Side-chain swaps in a minibinder against a Prevotella outer membrane protein

The target is an outer membrane protein beta-barrel domain-containing protein from Prevotella, possibly a single domain of it: MRRLFLLSLFVLSVFSVQAQPKWGTWSVVPHVGVSFANLTNDAIHVADNGISHSQTRIGFSGGADVYYQLTDKLALSGGVAYTQAGCNFKDVPADLPARSGTVFHDSYYNLGYVDVPLLAHVYVSKGLSFSVGCQPSFLTKATAHTEMQDYETDGKGGIKYDKNVVSEGDAKTLFKKTAFAIPVGISYEYENVMLMARYNIGLSKVYDHDLGNSKNKIITVSVGYKFNL

The starting binder has 86 residues: SPPPLDELPFTLKNEDGEEVKLTLKIYKDGEDYVIKALFEGEVNEEQQRAARAFTIYYGLSIYPGYRIFLLESSNRKQTFRLEKKQ

Predicted structure:
């Protein structure tokens, strides 16, 4: 008897092709997307070479969320996602001086997080919603990459570069293993396809060992498919 | 001798995928700092240059306003001095 009732509810939800979910409905939304990540006010200070300011790094995000529709206009969600974060660093020096020195280029952090987004969603029209919540995250990967060349000038415009040195390493020791953010999002749902954008406002410091006060700043843009249960 | 202020383990890779494990030990010497990079095992000259690049670039993120000098480099360790920028 319960199996026939549950099967009937599932068939009705699938057969009812509408953007407005029924209250009491559970849904699963797998999703994939891109991330736009930076670290707030972060820079690498390279002595006489200048300051390598952090820049936005583009990466991958993917995961799945579970939705529960509390009312016609209110849903709660919880999920798991993997997000590539971190930042690029501007090459230093930006302009070569007339003397000898060292150039650092193609420098970046790649920070991989497992996120647990917990969100409340408010539908403001058919298919359109805004969301806010809390998001603990767990660091699983930290890669630091830089490339270096020593150079000398003759003071007359001639420049001799040494061989390029690629240096890449596991830098987890520099970063806290957990992070916390406030996600704020907008989504549009049409025929079970969801377009989602989230701005993850980092609240916790990224660096361990008192290495700085930078926080994650991450925007994700994703597409998902809503499977009603 | 005083213990290090901090110890930071890293694993570096070169273009060939060879791993180099090292620990940066950071010591205070008056107003200056000394970083000793201790390799796990022996490293070749290319790996030494990669470790120098990593330590200079990311080591300065720890101590802004300092100049860093490579004092010695061997197949087992590297020593850097951080002097306050004038």
């Amino acid at each position: 008897m319960r199996r026939l009732f549950l099967l009937s509810l599932f068939v009705l939800s699938v057969f009812s092709v509408q953007a407005q979910p029924k209250w009491g409905t559970w849904s699963v939304v797998p999703h994939v997307g891109v991330s736009f990540a930076n670290l707030t006010n972060d820079a690498i200070h390279v002595a006489d070479n200048g300051i390598s300011h952090s820049q936005t790094r583009i990466g991958f995000s993917g995961g799945a969320d579970v939705y529960y529709q509390l009312t016609d206009k209110l849903a709660l969600s919880g999920g798991v996602a993997y997000t590539q974060a971190g930042c690029n660093f501007k090459d230093v020096p930006a302009d070569l001086p007339a003397r000898s020195g060292t150039v650092f280029h193609d420098s970046y952090y790649n920070l991989g997080y497992v996120d647990v987004p917990l969100l409340a969603h408010v539908y403001v029209s058919k298919g359109l919603s805004f969301s806010v919540g809390c998001q603990p995250s767990f660091l699983t990967k930290a890669t630091a990459h830089t490339e270096m060349q020593d150079y000398e000038t003759d003071g007359k415009g001639g420049i001799k570069y040494d061989k390029n040195v690629v240096s890449e390493g596991d830098a987890k020791t520099l970063f806290k293993k957990t992070a916390f953010a406030i996600p704020v999002g907008i989504s549009y749902e049409y025929e079970n396809v969801m377009l989602m954008a989230r701005y993850n406002i980092g609240l916790s410091k990224v660096y361990d060992h008192d290495l700085g006060n930078s926080k994650n700043k991450i925007i994700t843009v994703s597409v998902g498919y809503k499977f009603n249960l | 001798s005083p213990p290090p202020l901090d110890e930071l383990p890293f694993t570096l890779k070169n273009e060939d995928g060879e791993e180099v494990k090292l620990t940066l030990k950071i010591y205070k010497d008056g107003e200056d700092y000394v970083i000793k990079a201790l390799f796990e095992g022996e490293v070749n000259e290319e790996q030494q240059r990669a470790a120098r690049a990593f330590t200079i670039y990311y080591g300065l993120s720890i101590y802004p306003g300092y100049r860093i000098f490579l004092l010695e480099s061997s197949n087992r360790k590297q020593t850097f001095r951080l002097e306050k920028k004038q």

The site lies mostly on the target's strands. The binder's first strand pairs with the backbone of target Glu168 and Asp170, while its helix covers a surface that includes target Ile44, Val46, Phe104, Ala144 and Thr146. All structures and outcomes here are computed, and none is confirmed by experiment. Each mutant carries one swap in the binder and is compared with the reference, the best design so far, beginning with the starting binder.

1. Problem: Binder Ile56, in the helix, rests against target Phe104. Is serine in place of Ile56 tolerated without loss of predicted affinity? Solution: Yes, and predicted affinity even improves. Serine still meets Phe104, and binder Arg67 and Lys85 gain packing against target Asp48 and Ala47, respectively. A smaller side chain may let the helix settle more comfortably. This mutant becomes the reference.

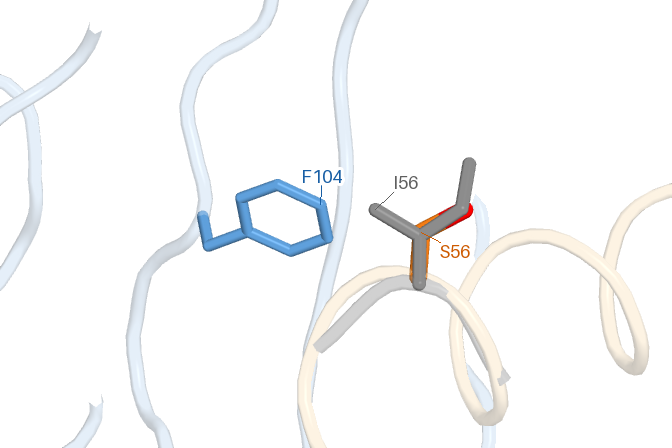
Serine (orange, new) in place of Ile56 (gray, old), with target Phe104 (blue). Dashes in these pictures mark polar contacts in a single prediction; only those that persist from model to model count as bonds in the text.

2. Problem: Binder Tyr66, on the fourth strand, only grazes target Ala47. Is predicted binding gained or reduced with phenylalanine in place of Tyr66? Solution: Neither; it is about the same, and the reference stands. Phenylalanine brushes target His45 and Ala47, so the hydroxyl probably contributes little at this fringe of the site.

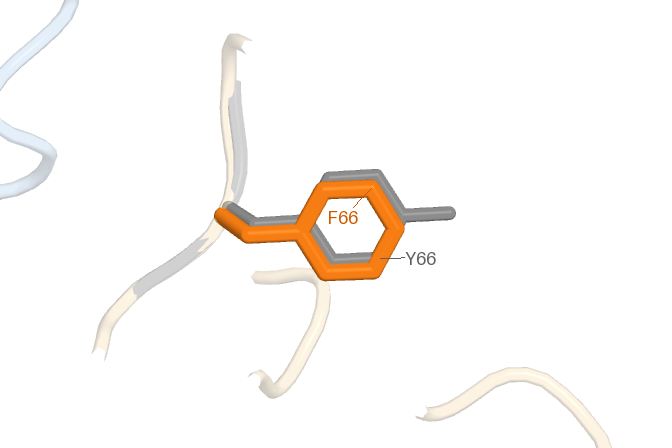
Phenylalanine in place of Tyr66, with no target residue near enough to draw.

3. Problem: Binder Tyr58, in the helix, lies against target Ile44, Tyr109, Ala144, His145 and Thr146, and hydrogen-bonds to the target backbone at Tyr108 and His145. Does modelled binding survive arginine in place of Tyr58 intact? Solution: No, it weakens, and tyrosine stays. Arginine trades that network for a hydrogen bond to target Tyr109, and neighboring binder Tyr57 loses its packing with target Val46 and Ser52. A long, charged side chain probably suits this largely nonpolar patch poorly.

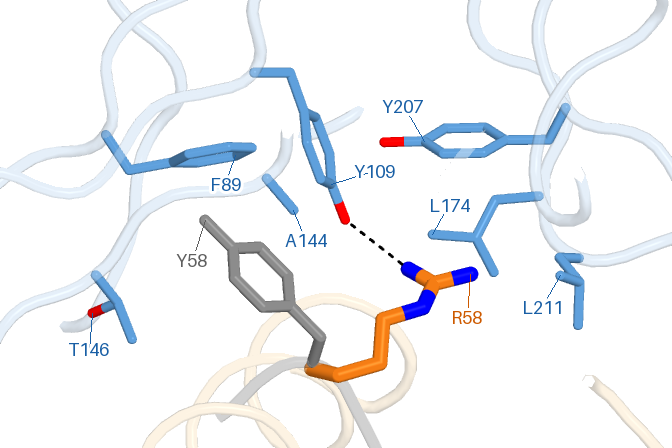
Arginine in place of Tyr58, with target residues including Tyr109, Ala144 and Thr146.

4. Problem: Binder Leu60, in the helix, leans on target His45 and Val46. Is the mutant with histidine in place of Leu60 predicted to improve on the reference? Solution: No, it is roughly equal and is set aside. Histidine keeps the same partners. Hydrogen bonds appear from binder Ser61 to target Tyr109 and between the backbones of binder Gly65 and target His45, but bring no clear benefit.

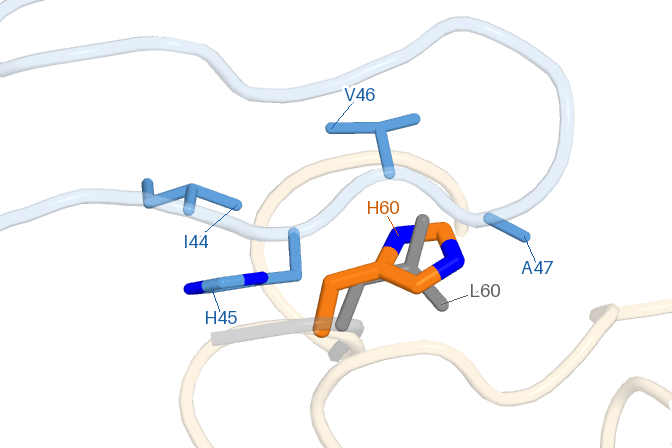
Histidine in place of Leu60, beside target Ile44, His45, Val46 and Ala47.

5. Problem: Binder Phe10, on the first strand, nestles against target Ala171, Thr173 and Leu174. Is histidine in place of Phe10 tolerated without loss of predicted affinity? Solution: No, the predicted loss is large, and phenylalanine stays. Histidine hydrogen-bonds to the backbone of target Asp170 but gives up the old packing, and binder Leu8 and Tyr57 lose contacts too. A polar ring is probably a poor substitute on this hydrophobic patch.

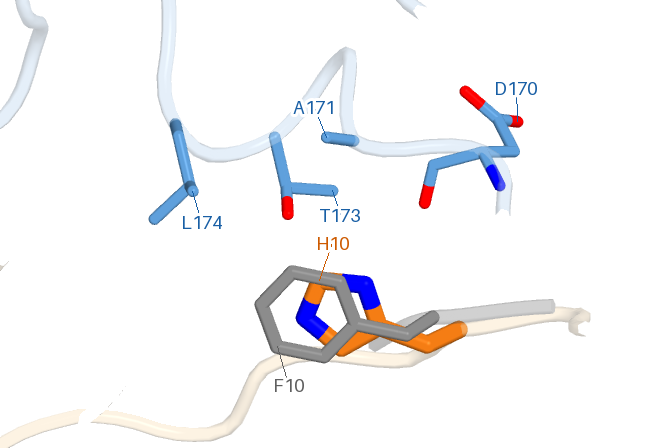
Histidine in place of Phe10, with target Asp170, Ala171, Thr173 and Leu174.

6. Problem: Binder Tyr57, in the helix, contacts target Ile44, Val46, Phe104, Ser107 and Thr146, as well as Ser52, to which it hydrogen-bonds. Is predicted binding gained or reduced with aspartate in place of Tyr57? Solution: Reduced, so the swap is dropped. Aspartate reaches only Phe104, and binder Phe10 loses touch with target Ala171 and Thr173. The short carboxylate likely leaves nonpolar surface uncovered and is costly to remove from water.

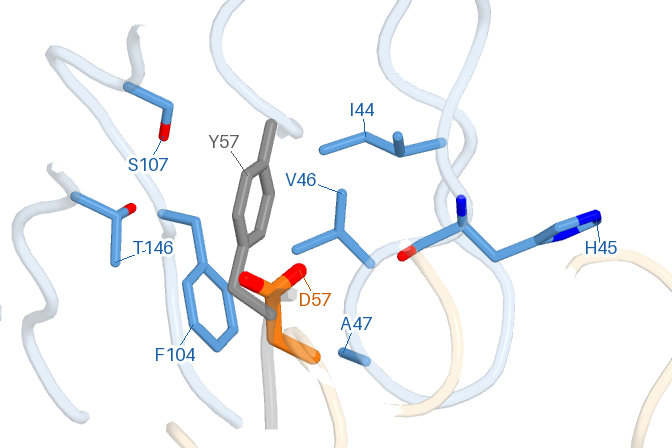
Aspartate in place of Tyr57, with target residues including Ile44, Val46, Phe104 and Thr146.

7. Problem: Binder Thr11, on the first strand, pairs backbone to backbone with target Asp170. Does modelled binding survive glutamate in place of Thr11 intact? Solution: Yes, essentially intact, and the reference is unchanged. The hydrogen bond persists even with an acid next to Asp170, presumably because it does not involve the side chain.

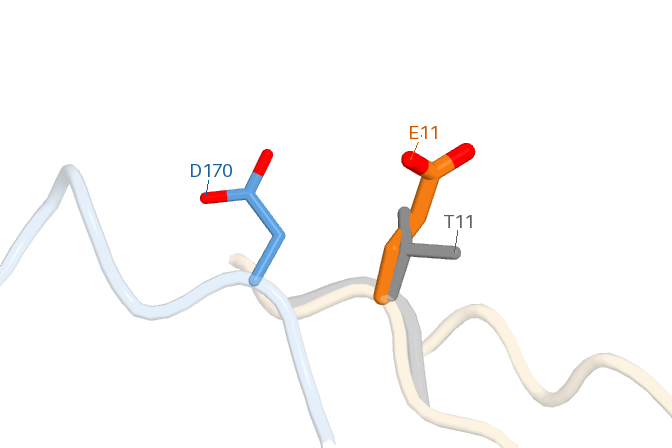
Glutamate in place of Thr11, beside target Asp170.

8. Problem: Binder Tyr66 makes only glancing contact with target Ala47. Is leucine in place of Tyr66 predicted to be an improvement? Solution: No, it is roughly equal, and tyrosine remains. Leucine skims target His45, while binder Lys85 loses its hold on target Ala47 and binder Tyr57 picks up target Phe89. Position 66 seems not to need an aromatic ring.

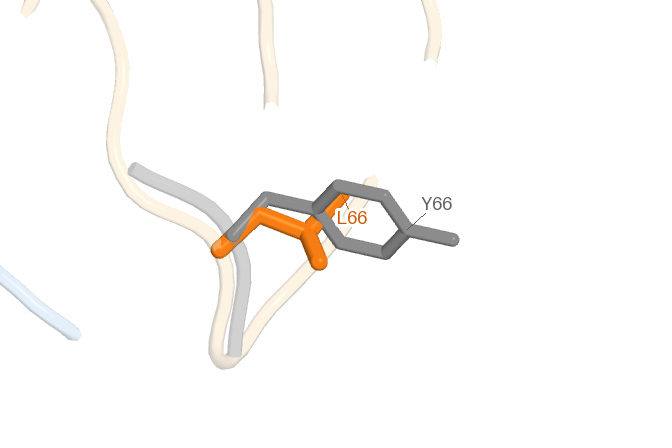
Leucine in place of Tyr66, with no target residue close enough to show.

9. Problem: Binder Thr11 meets target Asp170 through a main-chain hydrogen bond. Is lysine in place of Thr11 tolerated without loss of predicted affinity? Solution: Yes, with predicted affinity about unchanged, so the reference stands. Lysine keeps that bond and forms no salt bridge with Asp170. Since either charge is accepted, backbone pairing appears to be what counts here.

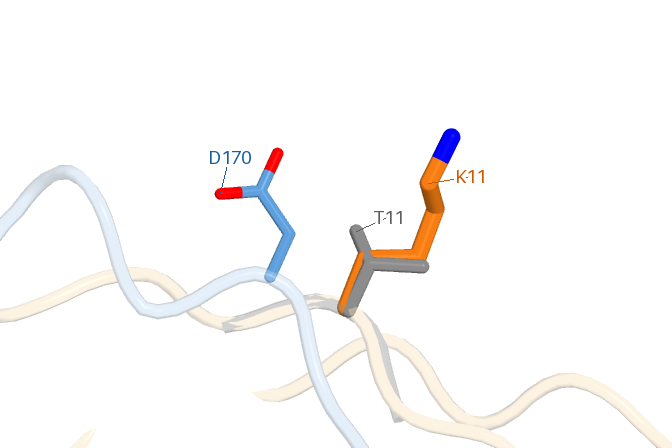
Lysine in place of Thr11, beside target Asp170.

10. Problem: Binder Leu12, on the first strand, lightly touches target Ser167, Glu168 and Gly169. Is predicted binding gained or reduced with glutamate in place of Leu12? Solution: Reduced, and leucine is retained. Glutamate hydrogen-bonds to Ser167, but binder Phe54 loses contact with target Ala144. Leucine may help seat the binder's strand and helix together, in a spot where a hydrogen bond cannot repay the cost of sheltering a charge.

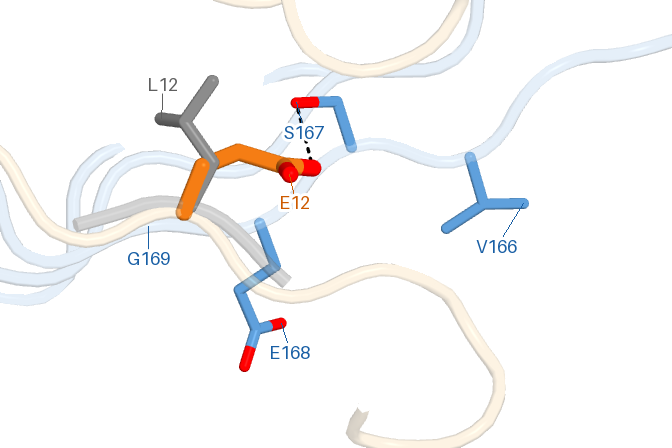
Glutamate in place of Leu12, along target Val166, Ser167, Glu168 and Gly169.

11. Problem: Binder Lys13, on the first strand, shares a backbone hydrogen bond with target Glu168. Does modelled binding survive arginine in place of Lys13 intact? Solution: Yes, it is about the same, and lysine stays. Arginine preserves both the strand pairing and the positive charge, which likely explains the similar result.

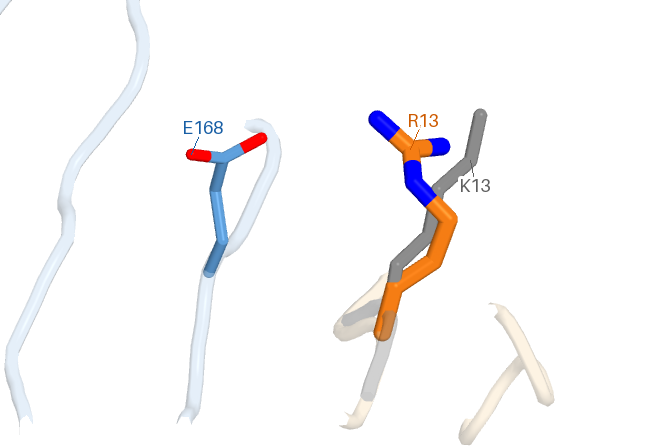
Arginine in place of Lys13, beside target Glu168.

12. Problem: Binder Glu15, in a loop, rests on target Val166. Would phenylalanine in place of Glu15 be predicted to improve on the reference? Solution: No, the two are roughly equal, and the swap is not kept. The ring finds no lasting partner on the target, suggesting that the old contact with Val166 is worth little.

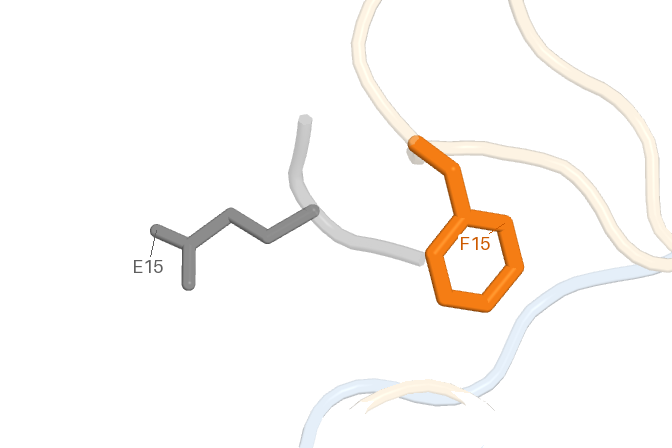
Phenylalanine in place of Glu15, with the old binder overlaid on the new pose and no target residue near enough to draw.

13. Problem: Binder Leu60 sits against target His45 and Val46. Is valine in place of Leu60 tolerated without loss of predicted affinity? Solution: Yes, with little predicted change, and the reference holds. The shorter valine only just reaches those residues, while binder Lys85 gains a salt bridge to target Asp48. Together with the histidine mutant, this suggests a permissive position.

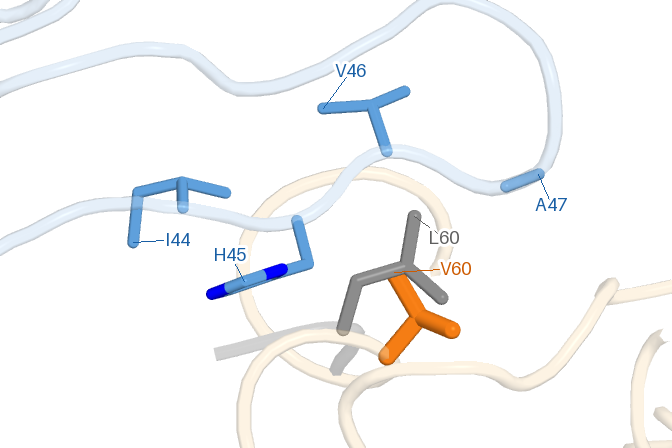
Valine in place of Leu60, beside target Ile44, His45, Val46 and Ala47.

14. Problem: Binder Asp6, early in the first strand, has only faint contact with target His209 in the reference. Is predicted binding gained or reduced with phenylalanine in place of Asp6? Solution: Gained. The ring lies against target His209 and Leu211, although binder Leu8 lets go of His209. A broad nonpolar side chain probably covers this target loop better than a small acid can. This mutant, carrying Phe6 and Ser56, becomes the reference.

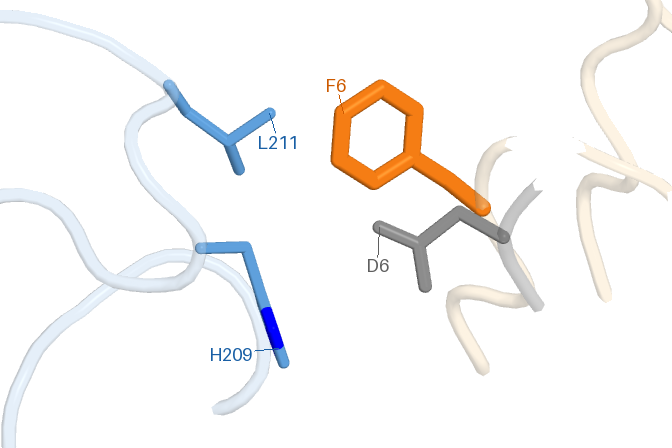
Phenylalanine in place of Asp6, with target His209 and Leu211.

15. Problem: Binder Phe54, in the helix, presses on target Ala144. Does modelled binding survive asparagine in place of Phe54 intact? Solution: Yes, and it improves. Asparagine contacts target Met148 and hydrogen-bonds to target Ser167, and the pose shifts. Binder Phe6 reaches target Leu174, binder Leu8 takes over target Ala171 from binder Phe10, and the backbone of binder Glu7 bonds to target Thr173. The small amide may favor this new seating by offering Ser167 a polar partner, so the gain could be spread across the interface. Asn54 joins Phe6 and Ser56 in the reference.

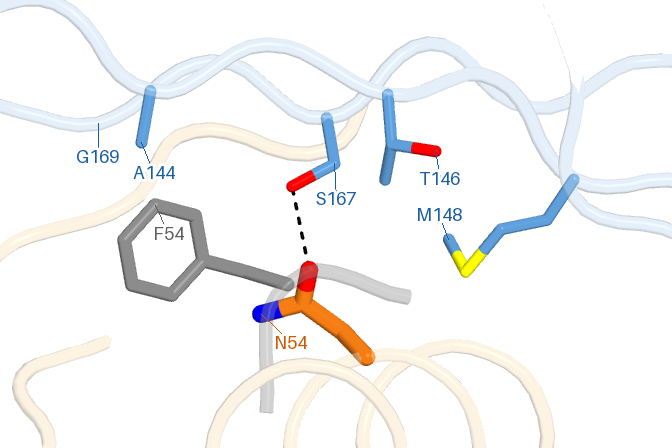
Asparagine in place of Phe54, with target residues including Ala144, Met148 and Ser167.

16. Problem: Binder Tyr57 now lies against target Ile44, Val46, Phe104 and Thr146 and hydrogen-bonds to target Ser107. Is phenylalanine in place of Tyr57 predicted to be an improvement? Solution: No, it is roughly equal, and tyrosine stays. Phenylalanine keeps the packing without the hydrogen bond. Set beside the aspartate mutant, this points to the ring as the useful part.

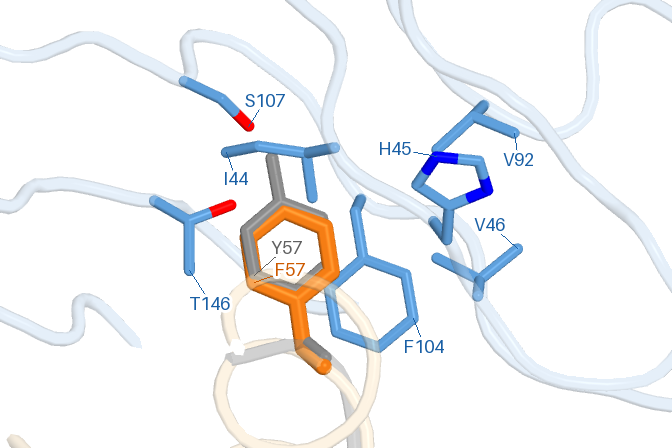
Phenylalanine in place of Tyr57, with target residues including Ile44, Val46, Phe104, Ser107 and Thr146.

17. Problem: Binder Tyr58 now touches target Ala144 and Thr146 and hydrogen-bonds to the backbone of target His145. Is threonine in place of Tyr58 tolerated without loss of predicted affinity? Solution: Yes, predicted affinity is about unchanged, and the reference stands. Threonine makes no consistent target contact, so the lost interactions do not explain the result. Arginine's earlier penalty may have come from its charge, or the ring may matter less in the shifted pose.

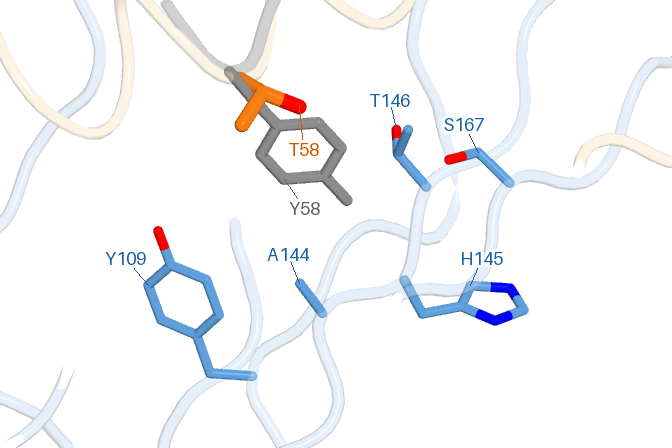
Threonine in place of Tyr58, with target residues including Ala144, His145 and Thr146.

18. Problem: Binder Glu7, on the first strand, hydrogen-bonds through its backbone to target Thr173. Is predicted binding gained or reduced with threonine in place of Glu7? Solution: Neither; it is about the same, and glutamate remains. Threonine merely grazes Thr173, but binder Phe6 gains contact with that residue, perhaps offsetting the lost bond.

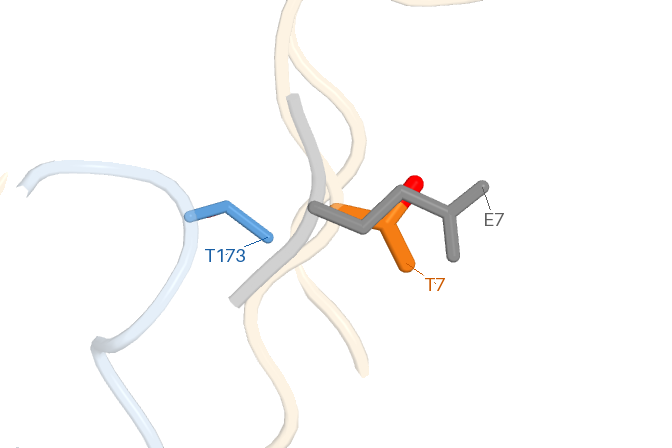
Threonine in place of Glu7, beside target Thr173.

The best design overall has phenylalanine in place of Asp6, asparagine in place of Phe54 and serine in place of Ile56: SPPPLFELPFTLKNEDGEEVKLTLKIYKDGEDYVIKALFEGEVNEEQQRAARANTSYYGLSIYPGYRIFLLESSNRKQTFRLEKKQ

It is predicted to bind far better than the start, and its interface is modelled with confidence.

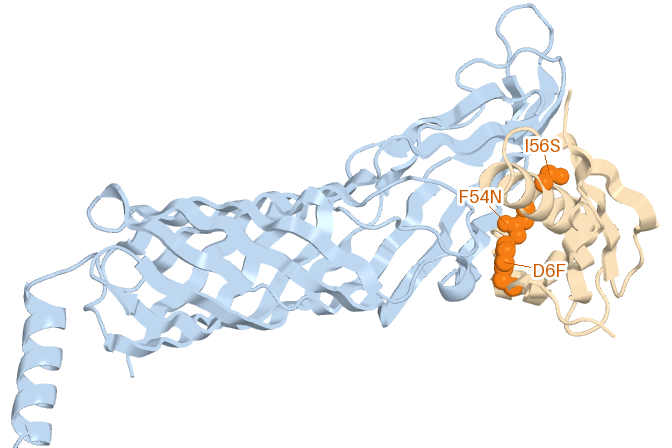
The whole final complex, with the target pale blue, the binder pale orange and the side chains that differ from the start as orange spheres.

Against this target, the predictions favor a paired strand alongside a closely seated helix. In the final pose the pairing has slid by two residues, so binder Pro9, Thr11, Lys13 and Glu15 bond to the backbone of target Asp170, Glu168, Val166 and Asn164, respectively. Among binder side chains, the predictions favor a nonpolar ring at position 6 for target Leu174, His209 and Leu211, and an aromatic ring at 57 for target Ile44, Val46, Phe104 and Thr146. They also favor a small hydrogen-bonding amide at 54, facing target Ser167, and a small residue at 56.

Phenylalanine at binder position 10 and leucine at 12 are preferred too, though both were tested only before the pose shifted. Positions 7, 11, 13, 15, 60 and 66 accept the swaps tried without benefit, as does 58 with threonine in the final pose. The predictions argue against histidine at 10, an acid at 12 or 57, and arginine at 58. At these positions, added polarity or charge weakens modelled binding even when it brings a new hydrogen bond.